# Side-chain replacements in a minibinder against a DUF4232 protein

The target is a DUF4232 domain-containing protein from uncultured Jatrophihabitans sp.

Target sequence: MSSAAPRSTCTNVTVRVIRGSAAQGIEFAALQFSNAGKKACELYGYPMATLRLQGKQIGTPAQPATTATSAMKLAPGGTAESRLVDYVSCQAPLSDSVRVVVPGSTIHTVRPAQLRACVLRVGKLGQPE

Starting minibinder: NKATLDALDELMERFLRWKRRNRGRSARAIRRVERAMSRLVRAVLAGDVAAFERARDEFLRLIRAN

Predicted complex (target, then binder):
Amino acid sequence: MSSAAPRSTCTNVTVRVIRGSAAQGIEFAALQFSNAGKKACELYGYPMATLRLQGKQIGTPAQPATTATSAMKLAPGGTAESRLVDYVSCQAPLSDSVRVVVPGSTIHTVRPAQLRACVLRVGKLGQPE
Amino acid sequence: NKATLDALDELMERFLRWKRRNRGRSARAIRRVERAMSRLVRAVLAGDVAAFERARDEFLRLIRAN
């Protein structure tokens, strides 16, 4: 097999986490990655997302929902979105935050998010919407 | 079961896209699709393949009618 997946070239990324509800028993958060730099850059891979409560991880990291290649080019100010979906099937504690690692990168942040780590899936990068 | 969970992930993407495109529909119409999706999730998590197939067919019928 060839080398590991390409590393992302975006070095200045703003992360937003936008909660939504898809249906009863289905919660989600849009993980939005915006290029805050002055040059176009690329994101490769899936984000890592791990729920936290009072500074501690709860549950396991979200699992990629597909094996498809996940990559996007971002102009300055451009935004990629991955959806973090929780199929709420358990009584795990409700998180106060999520630690998000930018795809293909070591850039990470912790953002407020109220989810349960029951069955967490994370999608490939796409346009917001 | 991993196979049905993967199928559910694909249907979830179609559902979220459908919701975005159909924001202007009545609350009743949207809720019918939402309930079909909730039934899908329950069937997958219960490992009930027959229930999954029925819920999938109903969900697809509802989003195709729109």

All structures and outcomes here are computed predictions, and none is a laboratory measurement.

## Glu34Asp

What does shortening an acidic side chain on the binder's second helix do?

Result: The modelled interaction is essentially unchanged. Both residues rest against Ala23 in a target loop, a contact that apparently does not need glutamate's extra reach. The starting design remains the baseline.

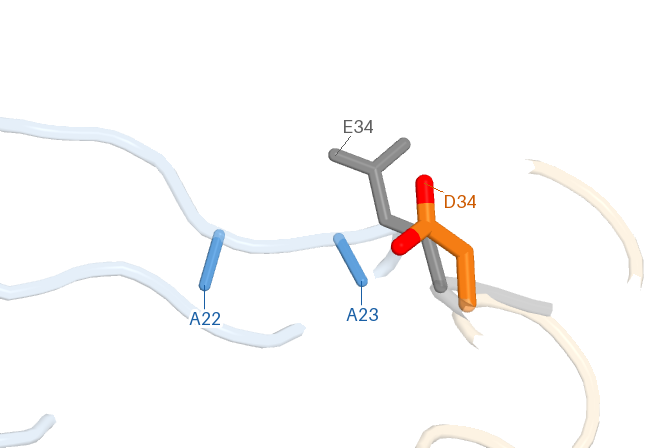
Glu34Asp near target Ala22 and Ala23, with the old side chain gray, the new one orange and target residues blue. Throughout, dashed lines are the polar contacts of just the one model drawn; only those that persist from model to model count as bonds in the text.

## Arg20Lys

Can lysine stand in for arginine on the binder's first helix?

Result: The predicted effect is neutral, and the baseline stays. Arg20 forms a salt bridge with target Glu129. Lysine still lies against that residue but hydrogen-bonds to its backbone instead, which may be an even trade.

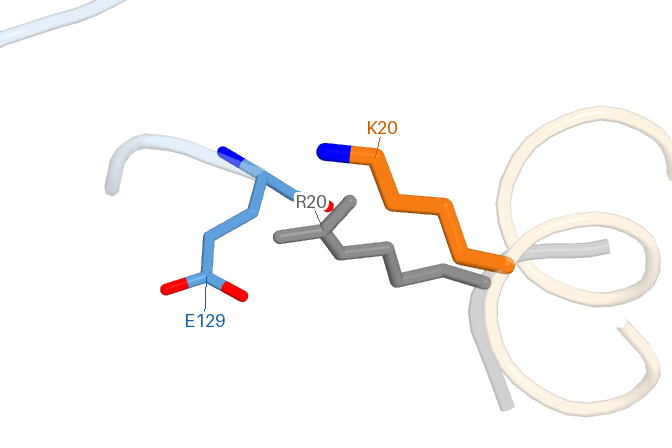
Arg20Lys beside target Glu129.

## Leu5Gln + Asp6Ser + Phe15Trp

How does the first helix respond to two neutral polar residues and a larger ring?

Result: The variant ranks worse and is dropped. In the baseline, Leu5 leans on target Tyr87 and Arg121, Asp6 pairs with that arginine, and Phe15 covers target Ala22 and Ala23. The variant cannot be placed reliably on the target, so its contacts are unknown, as is each replacement's share of the loss.

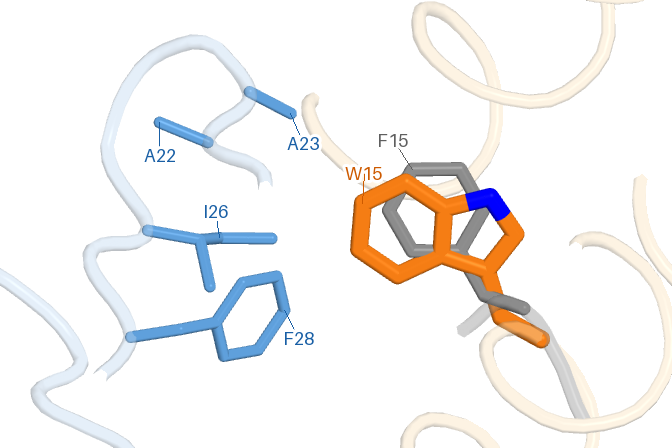
Phe15Trp with target Ala22, Ala23, Ile26 and Phe28.

## Val41Ile

What does one more carbon do in a hydrophobic contact on the second helix?

Result: It is expected to reduce affinity, so valine stays. Both side chains meet Ile26 and Tyr87 on the target's strands. The unchanged partners leave the loss unexplained, though the space may be too snug for isoleucine.

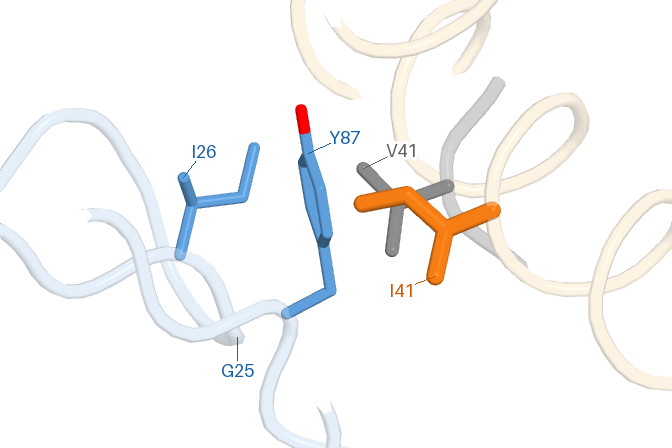
Val41Ile with target Gly25, Ile26 and Tyr87.

## Glu34Tyr + Ser38His + Leu45Trp

What happens with three rings along the second helix?

Result: The predicted loss is large, and the baseline holds. Originally, Glu34 touches target Ala23, Ser38 hydrogen-bonds to the backbone of target Gln24, and Leu45 meets target Ser89. No dependable binding arrangement emerges for the variant. The combined bulk may keep the helix from settling against these loops.

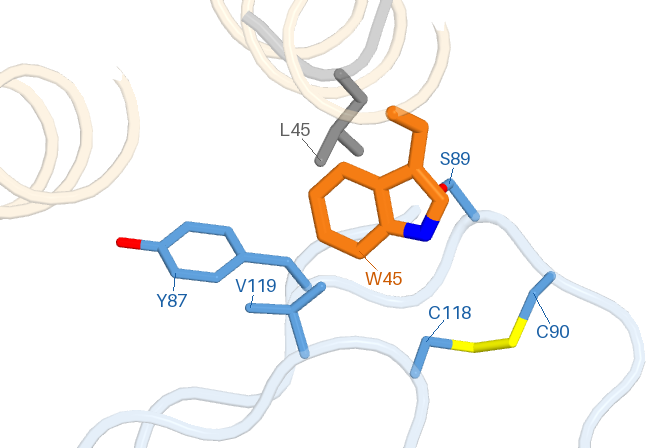
Leu45Trp with target Tyr87, Ser89 and Val119.

## Leu5Phe

How does an aromatic residue fare near the start of the first helix?

Result: There is no clear predicted gain or loss, and leucine is retained. Phenylalanine keeps the contact with target Arg121 but exchanges target Tyr87 for Val119. Binder Asp9 also loses its hydrogen bond to Tyr87 and its contact with target Ala65, perhaps offsetting any benefit from the ring.

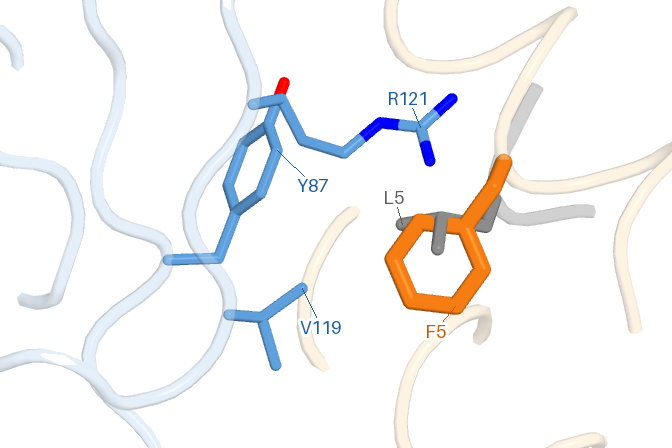
Leu5Phe with target Tyr87, Val119 and Arg121.

## Asp6Glu + Lys19Leu + Glu34Lys

What comes of lengthening one acid, removing a positive charge and reversing a negative one?

Result: The variant ranks about level with the baseline and is not adopted. Glu6 has no stable partner, giving up the salt bridge to target Arg121. Leu19 rests on target Ala22 where lysine hydrogen-bonded to the backbone, and Lys34 touches both Ala22 and Ala23. Either the lost polar contacts matter little or the new packing compensates.

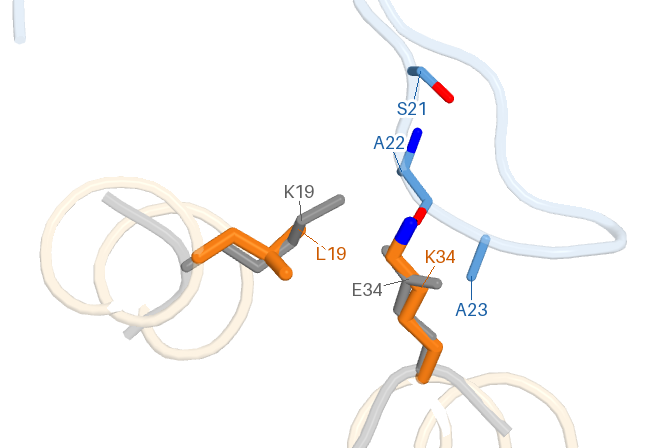
Glu34Lys and Lys19Leu with target Ser21, Ala22 and Ala23.

## Asp6Tyr + Phe15Trp + Glu34Asp

How do two large aromatics on the first helix combine with a shorter acid on the second?

Result: The modelled interaction gets stronger, and this variant becomes the baseline. Tyr6 trades the salt bridge with target Arg121 for a place along the target loop of Ala65, Thr66 and Thr67. Trp15 meets target Ala23 and Ile26 instead of Ala22 and Ala23. Asp34 only grazes Ala23, and binder Lys19 loses its backbone hydrogen bond.

Glu34Asp was neutral alone, which points toward the broad surfaces of the aromatics, although neither is tested separately.

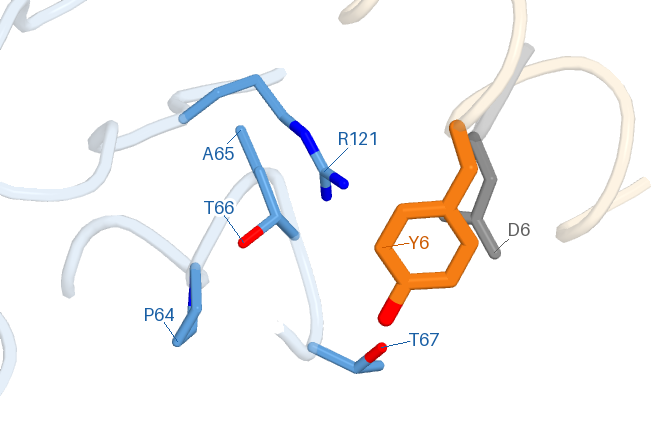
Asp6Tyr with target Ala65, Thr66, Thr67 and Arg121.

## Leu8Lys + Arg20Ala + Arg23His

What follows when the binder gains a lysine and gives up two arginines?

Result: The predicted effect is strongly negative, so the variant is discarded. In the baseline, Leu8 sits on target Tyr87, Arg20 only brushes target Glu129, and Arg23, in the binder's loop, has no lasting contact. The variant yields no trustworthy pose. Putting a charge into the hydrophobic contact at position 8 is a plausible cause, but it is not isolated.

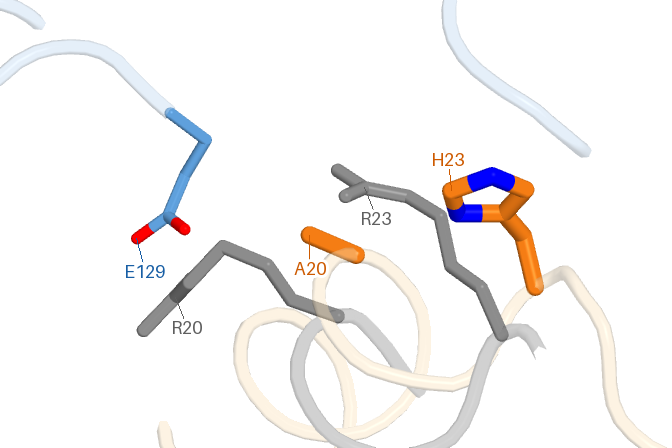
Arg20Ala and Arg23His with target Glu129.

## Met12Phe

What does a rigid ring do in place of a flexible chain midway along the first helix?

Result: This replacement is expected to enhance affinity greatly, and it joins the baseline. Methionine was touching target Val85 and Tyr87. Phenylalanine contacts Ile26, Phe28, Arg83 and Val85, all on the target's strands. Its flat ring probably covers this largely hydrophobic patch more fully, and with only one replacement the credit is clear.

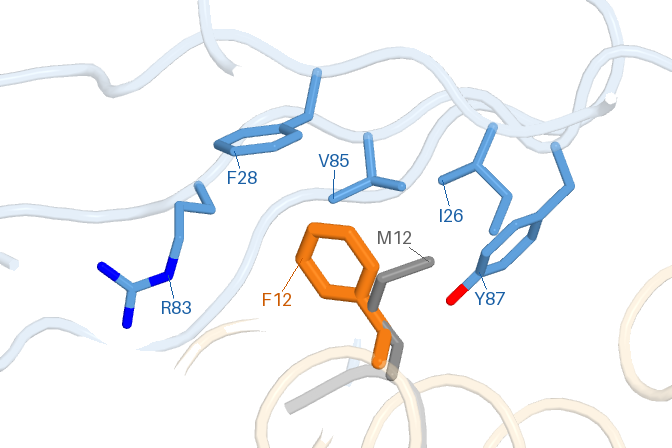
Met12Phe with target Ile26, Phe28, Arg83, Val85 and Tyr87.

## Leu45His

How does a polar ring compare with leucine late in the second helix?

Result: The modelled interaction holds steady, and Leu45 stays. Leucine now contacts target Tyr87, Ser89 and Val119. Histidine keeps the first two and adds a hydrogen bond to the Tyr87 backbone, while binder Arg20 loses its salt bridge with target Glu129. These changes seem to balance.

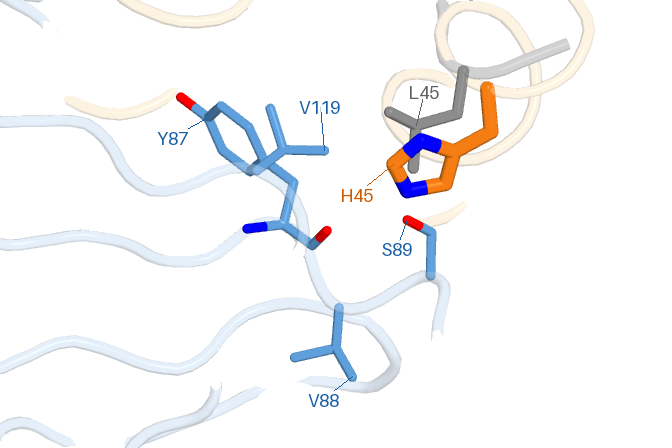
Leu45His with target Tyr87, Val88, Ser89 and Val119.

## Tyr6Asp + Ala7Glu + Glu13Asp

What is the effect of three acidic replacements on the first helix?

Result: There is a predicted loss, and the baseline is kept. Asp6 regains the salt bridge to target Arg121, hydrogen-bonds to target Thr66 and still touches Ala65, but lacks tyrosine's coverage out to Thr67. Position 7 has no steady target contact either way, and Asp13 preserves the salt bridge to target Arg83.

Binder Leu5, Asp9 and Leu45 each lose a packing contact too. The added polar bonds apparently do not make up for the lost packing.

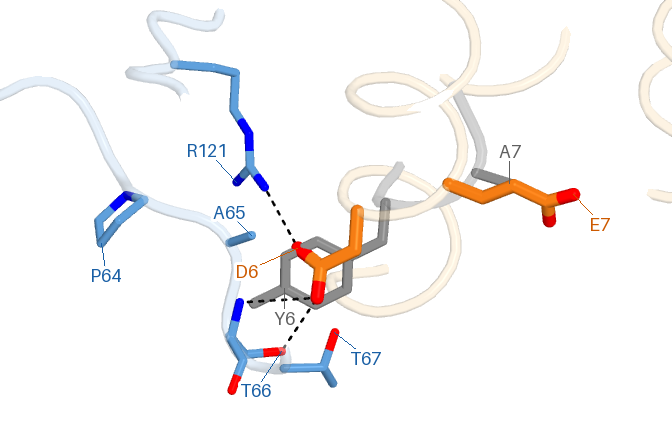
Tyr6Asp and Ala7Glu with target Ala65, Thr66, Thr67 and Arg121.

## Asp9Thr + Leu16Phe + Arg20Glu

What if the first helix loses an acid, gains a ring and reverses a charge?

Result: The variant ranks far worse and is set aside, with no reliable pose to inspect. Baseline Asp9 hydrogen-bonds to target Tyr87 and pairs with Arg121, Leu16 lies on target Phe28 and Arg83, and Arg20 pairs with target Glu129. Threonine cannot form a salt bridge, phenylalanine may crowd its neighbors, and glutamate could repel Glu129. Any of these might contribute.

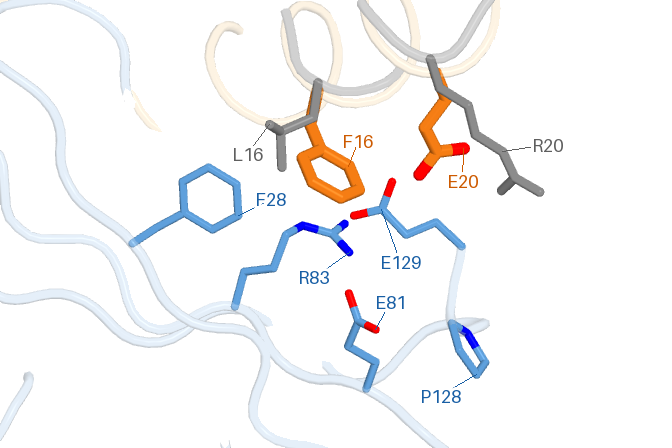
Leu16Phe and Arg20Glu with target Phe28, Arg83 and Glu129.

## Thr4Leu + Ile30Arg + Leu45His

How does His45 behave alongside one further replacement on each helix?

Result: Predicted affinity is about the same, leaving the baseline in place. Binder positions 4 and 30 make no consistent target contact before or after. His45 again meets target Tyr87 and Ser89 but not Val119, this time without the hydrogen bond, so tolerance of histidine does not seem to depend on that bond.

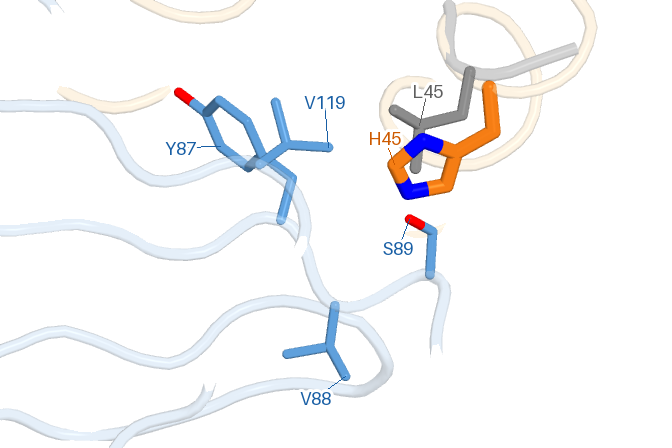
Leu45His with target Tyr87, Val88, Ser89 and Val119.

## Ala29Thr

What does a small branched, polar residue do early in the second helix?

Result: The ranking hardly moves, and alanine is kept. Neither residue holds a contact with the target, which probably accounts for the indifference.

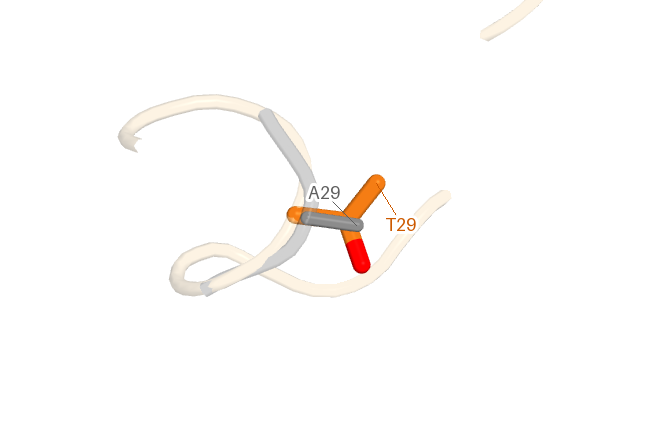
Ala29Thr, with no target residue close enough to be drawn.

## Leu16Met + Lys19His + Arg20Asn

What happens when the end of the first helix sheds two basic residues and gains a methionine?

Result: The net predicted effect is neutral, so nothing is carried forward. Met16 keeps leucine's contacts with target Phe28 and Arg83 and also reaches Glu129. His19 settles against target Ser21, which lysine only skimmed, while Asn20 loses the salt bridge and hydrogen bond to Glu129. Binder Trp15 shifts from target Ala23 to Ser21, Ala22 and Phe28. The Glu129 salt bridge looks dispensable, at least with this extra packing.

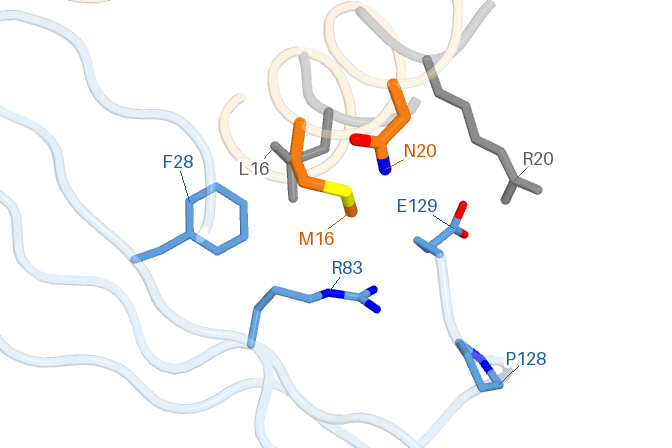
Leu16Met and Arg20Asn with target Phe28, Arg83 and Glu129.

## Phe12Ser

How does a small hydroxyl side chain compare with the ring at binder position 12?

Result: The modelled interaction gets weaker, and Phe12 remains. Serine hydrogen-bonds to target Tyr87 but abandons the contacts with Ile26, Phe28, Arg83 and Val85. New contacts from binder Asp9 and Trp15 do not rescue it. Together with Met12Phe, this suggests that the patch rewards hydrophobic coverage.

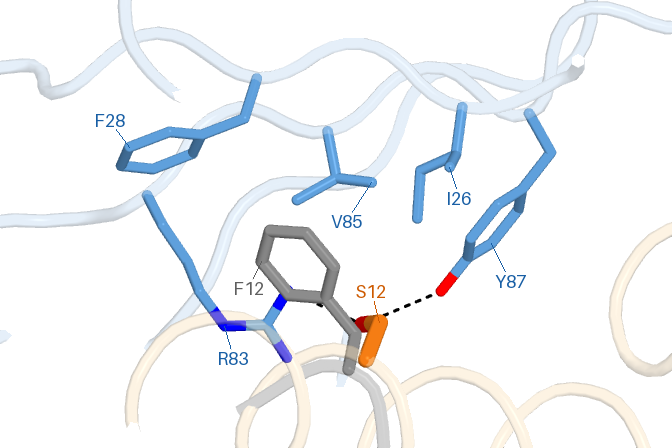
Phe12Ser with target Ile26, Phe28, Arg83, Val85 and Tyr87.

## Tyr6Gln + Trp15Phe + Lys19Arg

What results from an amide, a smaller ring and an arginine on the first helix?

Result: The predicted effect is negative, and the baseline stands. Gln6 makes only glancing contact with target Ala65, where tyrosine spanned three loop residues. Phe15 meets target Ala22 rather than Ala23, and Arg19 gains a hydrogen bond to the backbone of target Ser21. Binder Phe12 gains Ala22 but loses target Arg83. Reduced aromatic surface could explain the loss, though the replacements cannot be separated.

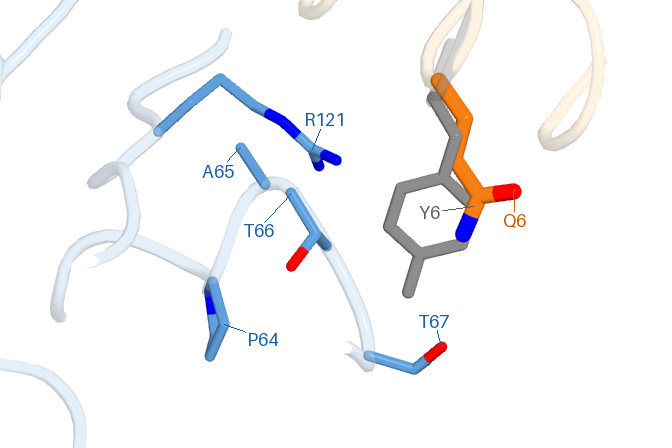
Tyr6Gln with target Ala65, Thr66, Thr67 and Arg121.

## Glu13Gln + Lys19Tyr + Arg20Gln

How does the first helix fare with three charged residues made neutral?

Result: The variant is expected to reduce affinity sharply and is not kept. Gln13 offers target Arg83 a hydrogen bond in place of a salt bridge, and binder Phe12 loses contact with that arginine. Tyr19 lies against target Ser21, while Gln20 scarcely reaches target Glu129. Since an amide at position 20 was tolerated earlier, the missing charge at 13 is a reasonable but unproven suspect.

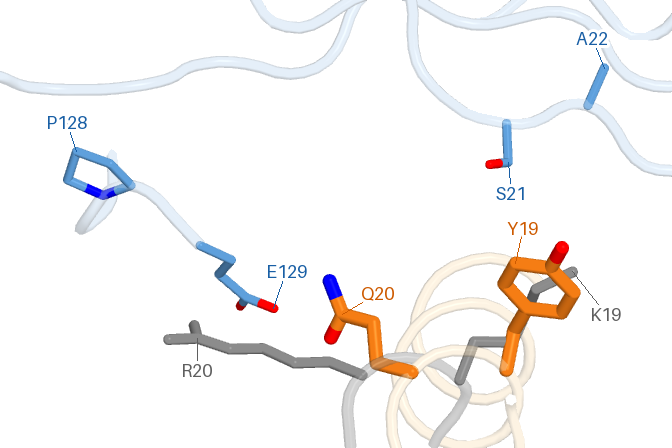
Arg20Gln and Lys19Tyr with target Ser21, Ala22 and Glu129.

## What this target wants from a binder

The best design carries Asp6Tyr + Met12Phe + Phe15Trp + Glu34Asp. It ranks far better than the start, and its interface is predicted with confidence.

Final minibinder: NKATLYALDELFERWLRWKRRNRGRSARAIRRVDRAMSRLVRAVLAGDVAAFERARDEFLRLIRAN

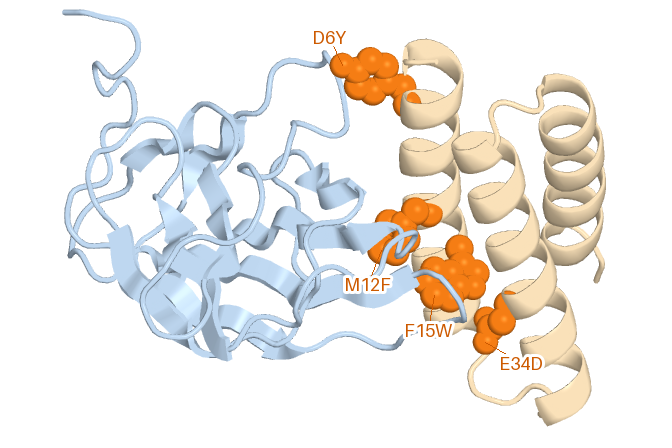
The final complex, with the target pale blue, the binder pale orange and side chains that differ from the start as orange spheres.

The predictions most clearly favor phenylalanine at binder position 12, covering target Ile26, Phe28, Arg83 and Val85. They also favor Tyr6 along the target's Ala65 to Thr67 loop and Trp15 by its Ala23, although these two arrived together.

Around them, the favored binder keeps hydrophobic Leu5, Leu8 and Val41 on target Tyr87, Leu16 on target Phe28 and Met37 on target Ile26. Its acids Asp9 and Glu13 pair with target Arg121 and Arg83, and its small Ser38 hydrogen-bonds to the backbone of target Gln24. Of these supporting positions, only 5 and 41 were varied alone. Binder positions 19, 20, 34 and 45 each accept some alternatives, as do 4, 29 and 30 away from the interface.

The predictions argue against serine at binder position 12 and isoleucine at 41. With less certainty, because the evidence comes from combined replacements, they also disfavor a charge at 8, neutralizing the acids at 9 or 13, and crowding the second helix with several rings at once.